# Fitting a minibinder to 5'-fluoro-5'-deoxy-adenosine synthase

This site on 5'-fluoro-5'-deoxy-adenosine synthase from Bacillota sets aromatic rings beside acidic side chains. A binder has to cover the rings without stripping water from charged groups and leaving them unpaired.

Target sequence: MAANKPAIVMQTDFTKDISVCTMQGVCMMVDPELRVFDSTHEINSFDTYQASTSLSFVVDFWPAGTVFVSVVDPGVGTSRRACVAKLSNGSYVVTPDNGSLTHVKKYVGIDEVRVIDEKINRLKKTEKCNIFHGRDLFAYCAARLASGIITYEEVGGAYPVEEIIEHEIIPYQIADGVIKGMIDTADYHFGLICSNIPADVFEDEGIHYGDRLDVVIRRKGQEEPVYAGKVPFQPSFGAVAVGEPLLMVSETLQIQIAVNSRNMSEQYGIQVGPDWTIEMRKC

Starting binder, 66 residues: SELRRRYEAIRAAFIERGFDRLANTLQKMYERYLEKGPDHPAAQQDQQDILDYGRRYLKYVIRAQQ

The two are predicted to dock like this:
């Protein structure tokens, strides 16, 4: 039998909006034999850093040839490039080039990137609409590629991989007993704030459950900390009273901070990305 | 040599549990690091990226056994 067409896997910041359904619908209109799957649509609005981490998490869990669609597009209708990146693992990413490719480029590698030629790869029925490229450009182009209507070369003109827009990633550092990193991911639903600091750094620095740390979270360009406190390192929420902070080990084996039974990210307005630093020192 | 030990352990865990695509990505990251050499300006970040990628998925790999 002939091999199945590659899957399309989508992520957006659209939540449960009907826009997701119309993106899936455009794929079906191009080729009803396409298999379209959702990764997540709960990326925080306009958060291209979170889009990058979210994308990097899934691309090696799908077969080579998979076409990923990532639509977090604060620059829609502007001069930002709409692109298809060919990953070194044999899969493709269809996305605005706005930092969303940062982590897949760093981890997996990108062999080629092409600007989507809108003359041939944009849905003609809606070409006067410049505000919904998710349906009209990204989903449409992905469907043409996955169905084999176009080859990768027919997406459009190549540009240098070095021109891909990348978010800064701040490596964690340890100096003079201070562990410094950045806020890398978050679970905004529960207000869990995860640093890029590996849990084994705490072990290497002699930090154990029950120890207390001075924690400072800052936003770039602000002199005053967004958060400062003495926070215990604990194995679970049950080790602290309701409303009290703790440091704990995340599912990805990194140091996270939370407030028991509260939403810390909402309480303090803490977000992710290189503008958000965290410093910790054992008391 | 500590990076190599951790890299080899994580990669072996991925392979043993059938996560060959994760293992291949980790291997390519390590090979890029070696090609640049330890004095390259990106060396510290590359080391952290290798371990971050490896740690990110290790819990899922171990959990799949349970």
């Amino acid at each position: 039998m002939a091999a199945n067409k590659p899957a399309i896997v989508m992520q957006t910041d659209f939540t449960k909006d009907i826009s997701v359904c119309t993106m899936q619908g455009v794929c079906m209109m191009v080729d009803p034999e396409l298999r379209v799957f959702d990764s997540t649509h709960e990326i925080n609005s306009f958060d291209t850093y979170q889009a990058s981490t979210s994308l990097s998490f899934v691309v090696d869990f799908w077969p080579a040839g998979t076409v990923f669609v990532s639509v977090v597009d604060p620059g829609v209708g502007t001069s930002r490039r709409a692109c298809v990146a060919k990953l070194s693992n044999g899969s493709y990413v269809v996305t605005p080039d706005n930092g969303s490719l940062t982590h897949v480029k760093k981890y997996v590698g990108i062999d080629e990137v092409r600007v989507i030629d809108e003359k041939i790869n944009r849905l003609k029925k809606t070409e006067k609409c410049n505000i919904f490229h998710g349906r009209d450009l990204f989903a449409y182009c992905a469907a043409r590629l996955a169905s084999g209507i176009i080859t990768y070369e027919e997406v459009g003109g190549a540009y240098p991989v070095e021109e891909i827009i990348e978010h800064e990633i701040i490596p964690y550092q340890i100096a003079d007993g201070v562990i410094k990193g950045m806020i890398d991911t978050a679970d905004y639903h529960f207000g869990l704030i995860c640093s890029n600091i590996p849990a084994d750094v705490f072990e290497d620095e002699g930090i154990h459950y029950g120890d207390r740390l001075d924690v400072v979270i800052r936003r770039k360009g602000q002199e005053e900390p967004v958060y400062a406190g003495k926070v215990p390192f604990q194995p679970s929420f049950g080790a602290v009273a309701v409303g009290e902070p703790l440091l704990m080990v995340s599912e990805t084996l990194q140091i996270q901070i939370a407030v028991n039974s509260r939403n810390m990210s909402e309480q303090y307005g803490i977000q992710v990305g290189p503008d958000w630093t965290i410093e910790m020192r054992k008391c | 040599s500590e990076l190599r030990r951790r890299y080899e352990a994580i990669r072996a865990a991925f392979i043993e549990r059938g996560f060959d695509r994760l293992a291949n990505t980790l291997q390519k990251m390590y090979e890029r690091y070696l090609e640049k050499g330890p004095d390259h300006p990106a060396a510290q970040q590359d080391q952290q990226d290798i371990l971050d990628y490896g740690r990110r998925y290790l819990k899922y790999v171990i959990r799949a056994q349970q």

The target's rings include F57, F61, Y107 and Y172, and its acids include D60, D200 and D204. The binder meets them mainly with helices 2 and 3. Nothing here is measured: every structure and outcome is a model's prediction. Each round mutates the baseline, the best binder so far, and is judged against it.

## Round 1: L to M at position 22, Q to M at position 45

Is the predicted binding stronger, weaker or unchanged?

Result: Weaker. In the baseline, L22 on helix 2 rests against target D60 and F61, and Q45 on helix 3 against target P171. Flexible methionines may fit less snugly, but the variant has no reliable pose to confirm this.

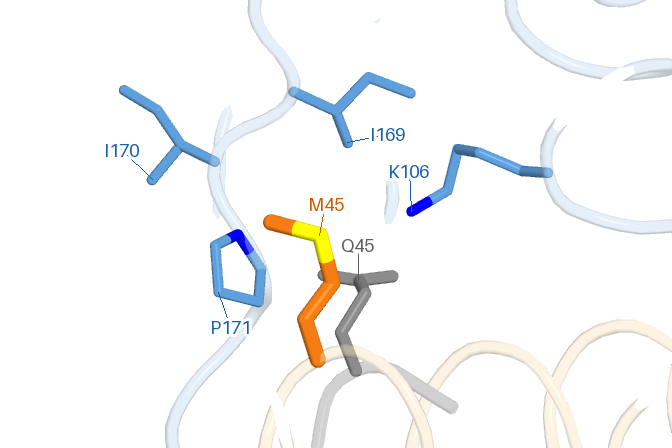
Q to M at position 45, with the old side chain gray, the new one orange, and target K106, I169, I170 and P171 blue. Each close-up shows one of several predicted models, with close polar atoms joined by dashes; the text goes by what most predictions agree on, which may be fewer bonds.

## Round 2: R to Y at position 21, M to E at position 29

Is this variant predicted to bind more strongly than the baseline?

Result: No, far more weakly. On helix 2, R21 hydrogen-bonds to the backbone of target W62 and N89, while M29 lies against target Y107. The new contacts are uncertain, but tyrosine may miss those bonds, and charged glutamate is a poor cover for a ring.

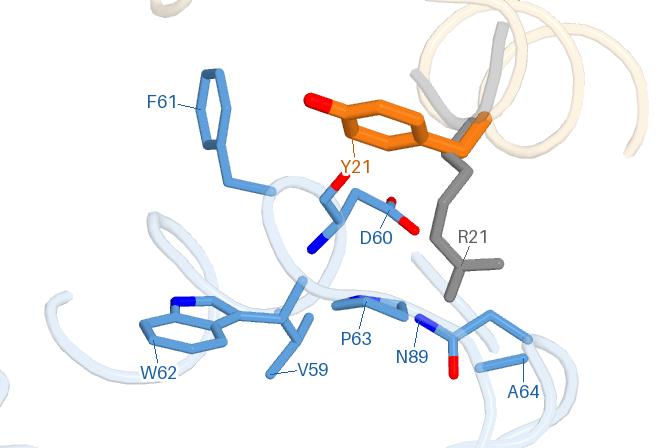
R to Y at position 21, overlaid on the baseline pose near target D60, W62 and N89.

## Round 3: R to T at position 6, M to K at position 29

Do these mutations weaken modelled binding?

Result: Yes, greatly. R6 on helix 1 forms salt bridges with target D200 and D204, which neutral threonine cannot make. Lysine would also bring a charge to the nonpolar contact with target Y107. Either could contribute, though the variant's placement is unresolved.

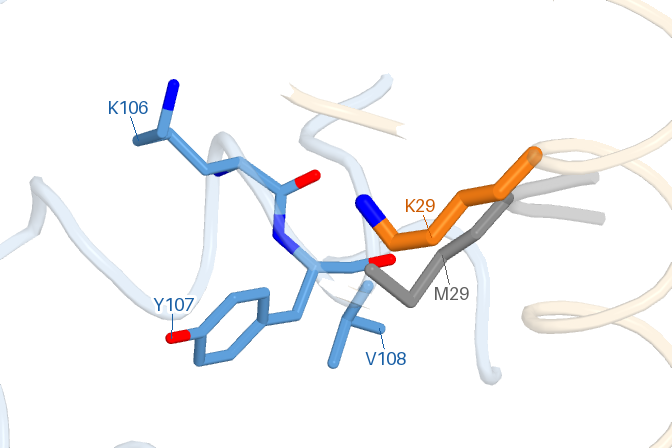
M to K at position 29, overlaid on the baseline pose near target K106, Y107 and V108.

## Round 4: F to L at position 19, M to Y at position 29

What is the expected consequence for target engagement?

Result: Probably much weaker engagement. The binder's loop residue F19 touches target F61, and leucine offers less surface. A rigid tyrosine may crowd target Y107 where methionine can bend. Without a dependable pose, both explanations are tentative.

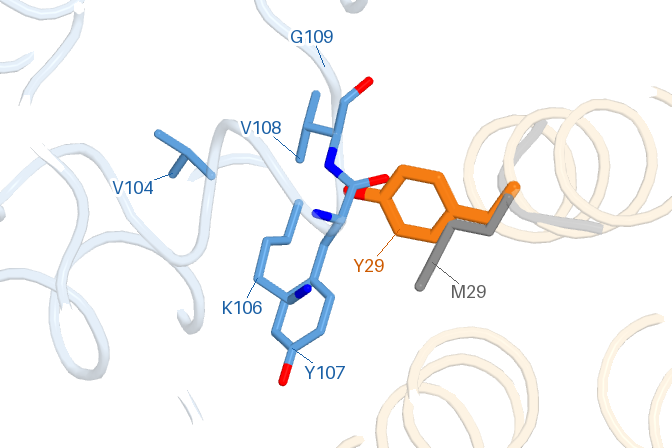
M to Y at position 29, overlaid on the baseline pose near target Y107 and V108.

## Round 5: R to N at position 6, R to W at position 32

Do these mutations help or hurt predicted binding?

Result: They hurt badly. Asparagine gives up the charge that pairs with target D200 and D204. On helix 2, R32 hydrogen-bonds to the backbone of target K106 and Y107, a reach that tryptophan probably cannot copy. The model cannot place this variant with confidence.

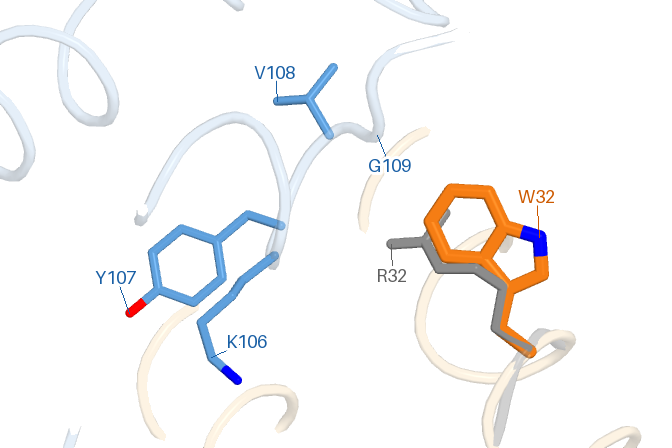
R to W at position 32, overlaid on the baseline pose near target K106 and Y107.

## Round 6: Y to R at position 60

Is this a worse binder than the baseline in the model?

Result: Yes, far worse. Y60 on helix 3 leans on target F57. The variant's contacts are unclear, but trading an aromatic ring for a charged, strongly hydrated group plausibly spoils that packing.

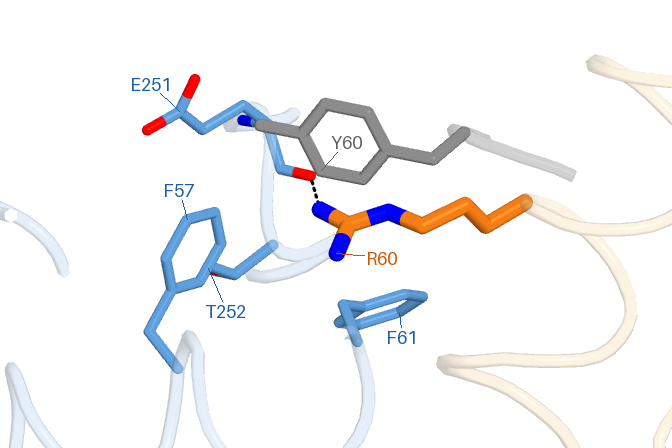
Y to R at position 60, beside target F57, F61, E251 and T252.

## Round 7: Y to I at position 60

Does computed binding come out stronger, weaker or the same?

Result: Weaker. Isoleucine is nonpolar, which may explain why it costs less than arginine. In this baseline it may be too short to replace tyrosine against target F57, though no trustworthy pose emerges.

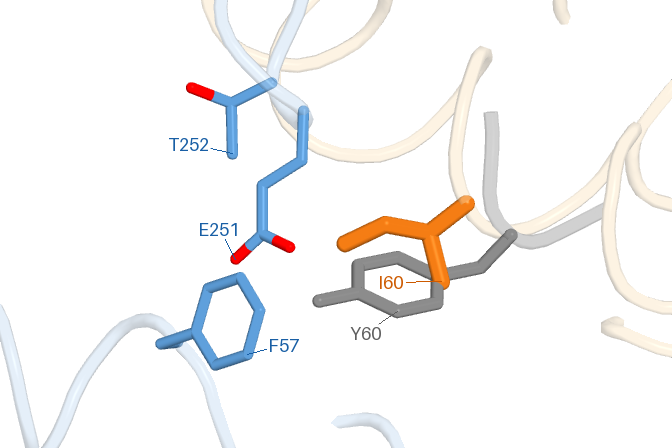
Y to I at position 60, beside target F57, E251 and T252.

## Round 8: A to M at position 64

Is this variant expected to be a stronger binder?

Result: No, weaker. Binder A64, near the end of helix 3, has no consistent contact with the target, and the variant cannot be placed reliably. The contacts do not explain this loss.

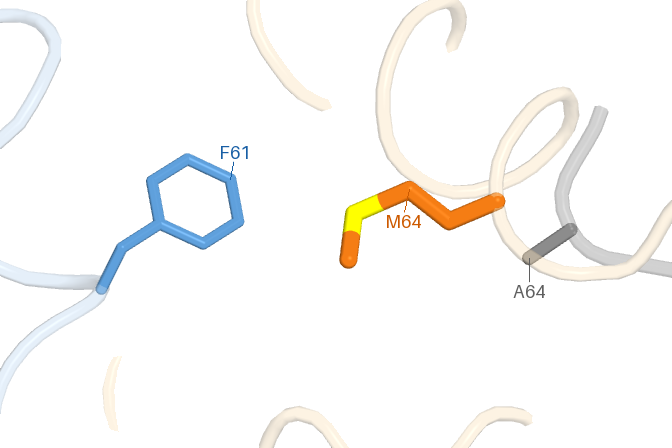
A to M at position 64, overlaid on the baseline pose near target F61.

## Round 9: T to L at position 25, Q to L at position 48

Does this pair make predicted binding weaker?

Result: Yes, much weaker, so the starting design remains the baseline. T25 on helix 2 hydrogen-bonds to target D60, and Q48 on helix 3 to the backbone of target Y172. Leucine side chains can make neither bond and may leave polar groups buried without partners, although the new arrangement is uncertain.

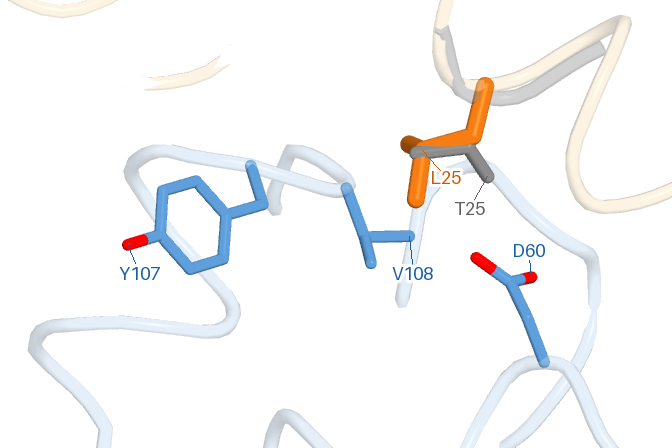
T to L at position 25, overlaid on the baseline pose near target D60, Y107 and V108.

## Round 10: L to F at position 22, R to K at position 55

How is target engagement predicted to respond?

Result: Probably much stronger engagement, and both mutations carry forward. Like leucine, F22 sits against target D60 and F61, where its larger ring may fit better. On helix 3, R55 touches target P198 and pairs with D200, whereas K55 pairs with target D204.

Elsewhere, binder R21 adds contacts with target W62, P63 and S91, while binder R6, F19 and Q48 lose theirs with target D200, F61 and P171, respectively. This round alone cannot divide the credit.

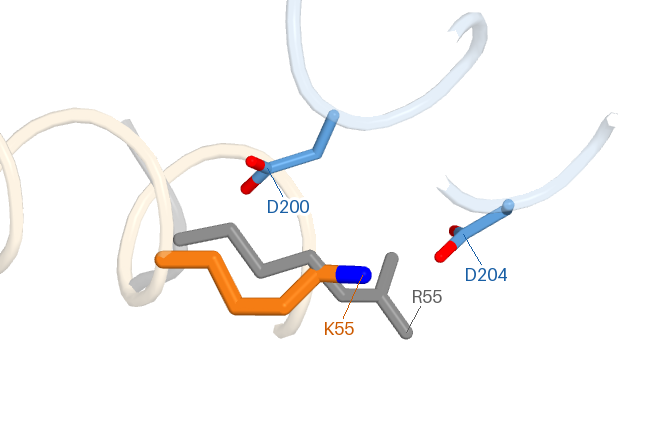
R to K at position 55 near target D200 and D204, with the old binder overlaid on the new pose.

## Round 11: K to R at position 55, Y to I at position 60

Does this pair hurt or help modelled binding?

Result: It helps, and both mutations join the baseline. R55 forms salt bridges with target D200 and D204, where lysine reaches only D204. Y60 touches target F57, F61 and L253, while I60 touches F57, T252 and L253. Binder R56 loses its contact with target F57.

Isoleucine may suit this altered interface, or arginine may outweigh its cost. The design differs from the weaker variant of round 7 only by F22, which isolates a predicted benefit from that ring.

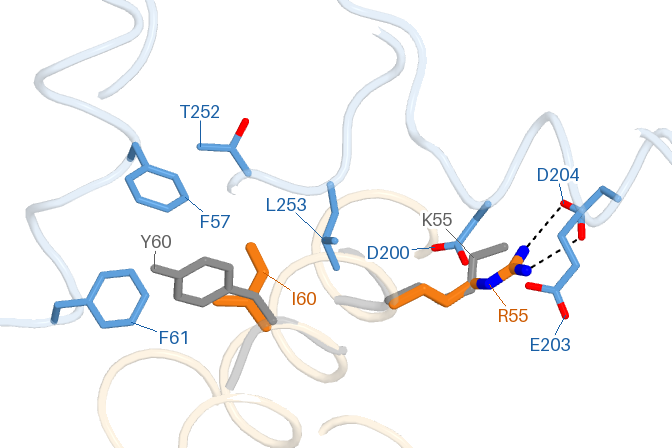
Y to I at position 60 and K to R at position 55, beside target F57, D200, D204, T252 and L253.

## Round 12: Y to K at position 53

Is the variant predicted to bind worse than the baseline?

Result: Yes, far worse. Y53 on helix 3 hydrogen-bonds to target D60. Lysine could in principle pair with that acid, yet no convincing pose results. A hydroxyl held in place by a rigid ring may matter more here than opposite charge.

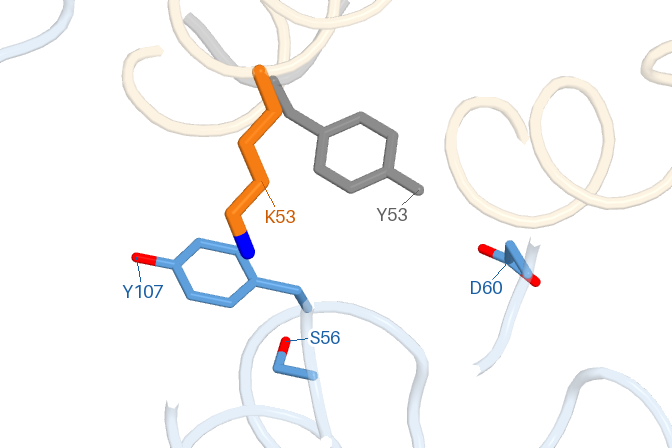
Y to K at position 53, overlaid on the baseline pose near target S56, D60 and Y107.

## Round 13: D to E at position 52, Y to R at position 57

Which prediction fits: stronger binder, weaker binder or no change?

Result: A much weaker binder. On helix 3, D52 hydrogen-bonds to target Y172 and nestles against it and P198. The longer E52 instead bonds to target Y107 and approaches target D184, where like charges may repel. Y57 covers target F57 and F61, whereas R57 keeps F57, loses F61 and bonds to the backbone of target S56. Either mutation could be responsible, and contacts also shift elsewhere.

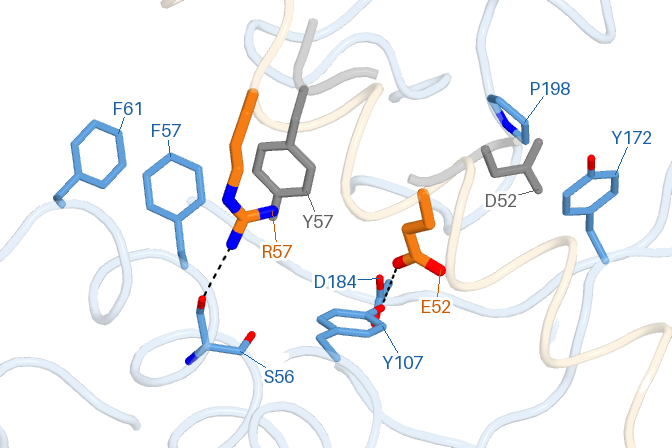
D to E at position 52 and Y to R at position 57, beside target F57, F61, Y107, Y172 and D184.

## Round 14: R to Q at position 21

Is computed binding stronger than the baseline's?

Result: Yes, stronger, and the mutation is kept. Glutamine preserves arginine's hydrogen bonds to the backbone of target W62 and N89, but gives up packing against W62 and a bond to target S91. Binder I60 gains contact with target F61, while binder R32 and D49 lose their links to target K106. These shifts do not clearly explain the gain; perhaps a shorter, neutral side chain makes the backbone bonds at less cost.

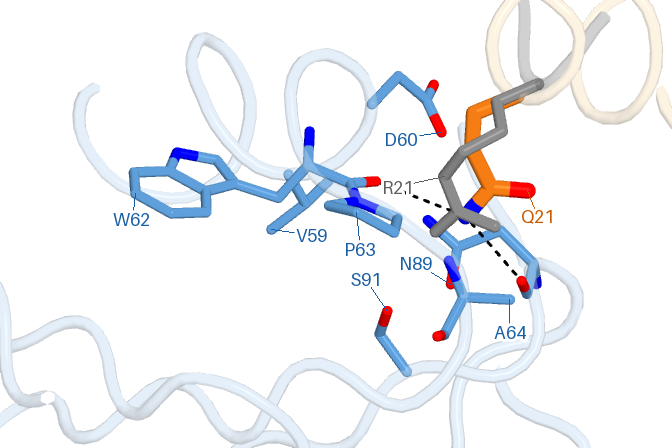
R to Q at position 21, beside target W62, P63, N89 and S91.

## Round 15: F to R at position 22, Y to V at position 57

Are these mutations expected to weaken binding?

Result: Yes, severely, so the baseline stands. Binder F22 and Y57 both touch target F61, and Y57 also meets target F57. Arginine and the small valine probably dismantle this aromatic cluster, although the variant's pose is uncertain.

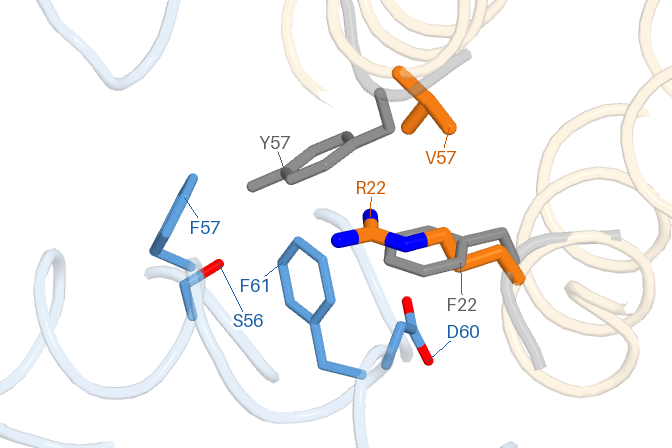
F to R at position 22 and Y to V at position 57, overlaid on the baseline pose near target F57, D60 and F61.

## What this target wants from a binder

The best design is that of round 14, predicted to bind far better than the start. It carries R to Q at position 21, L to F at position 22 and Y to I at position 60.

Final sequence: SELRRRYEAIRAAFIERGFDQFANTLQKMYERYLEKGPDHPAAQQDQQDILDYGRRYLKIVIRAQQ

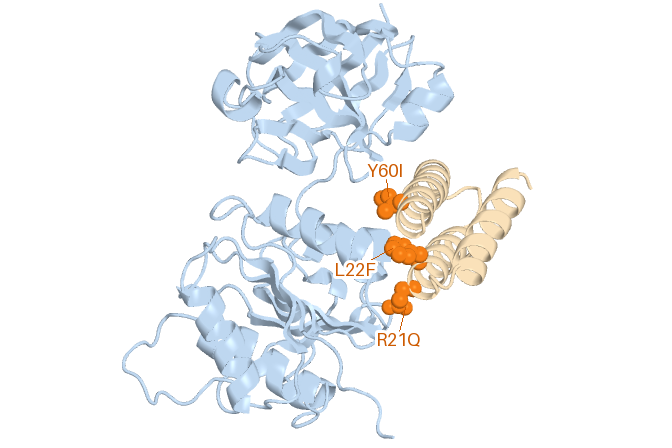
The final complex, with the target pale blue, the binder pale orange and the side chains that differ from the start as orange spheres.

The predictions favor a nonpolar cover for target F57 and F61, built from the binder's F22 and Y57 rings and an uncharged side chain at position 60. Isoleucine serves there in the final design, although it is a setback on its own in the starting one.

Around this core, they favor neutral hydrogen bonders: Q21 for the target backbone, and T25 and Y53 for target D60. The best design also keeps M29 and R32 against target Y107, Q48 and D52 against target Y172, and the positive R55 and K59 by the target's acidic D200, E203 and D204.

The predictions argue against lysine at position 53, arginine at 60 and methionine at 64. They also disfavor replacing M29 or putting arginine at 22 or 57, though that evidence comes only from paired mutations. Positive charge appears better suited to the acidic patch than to the rings.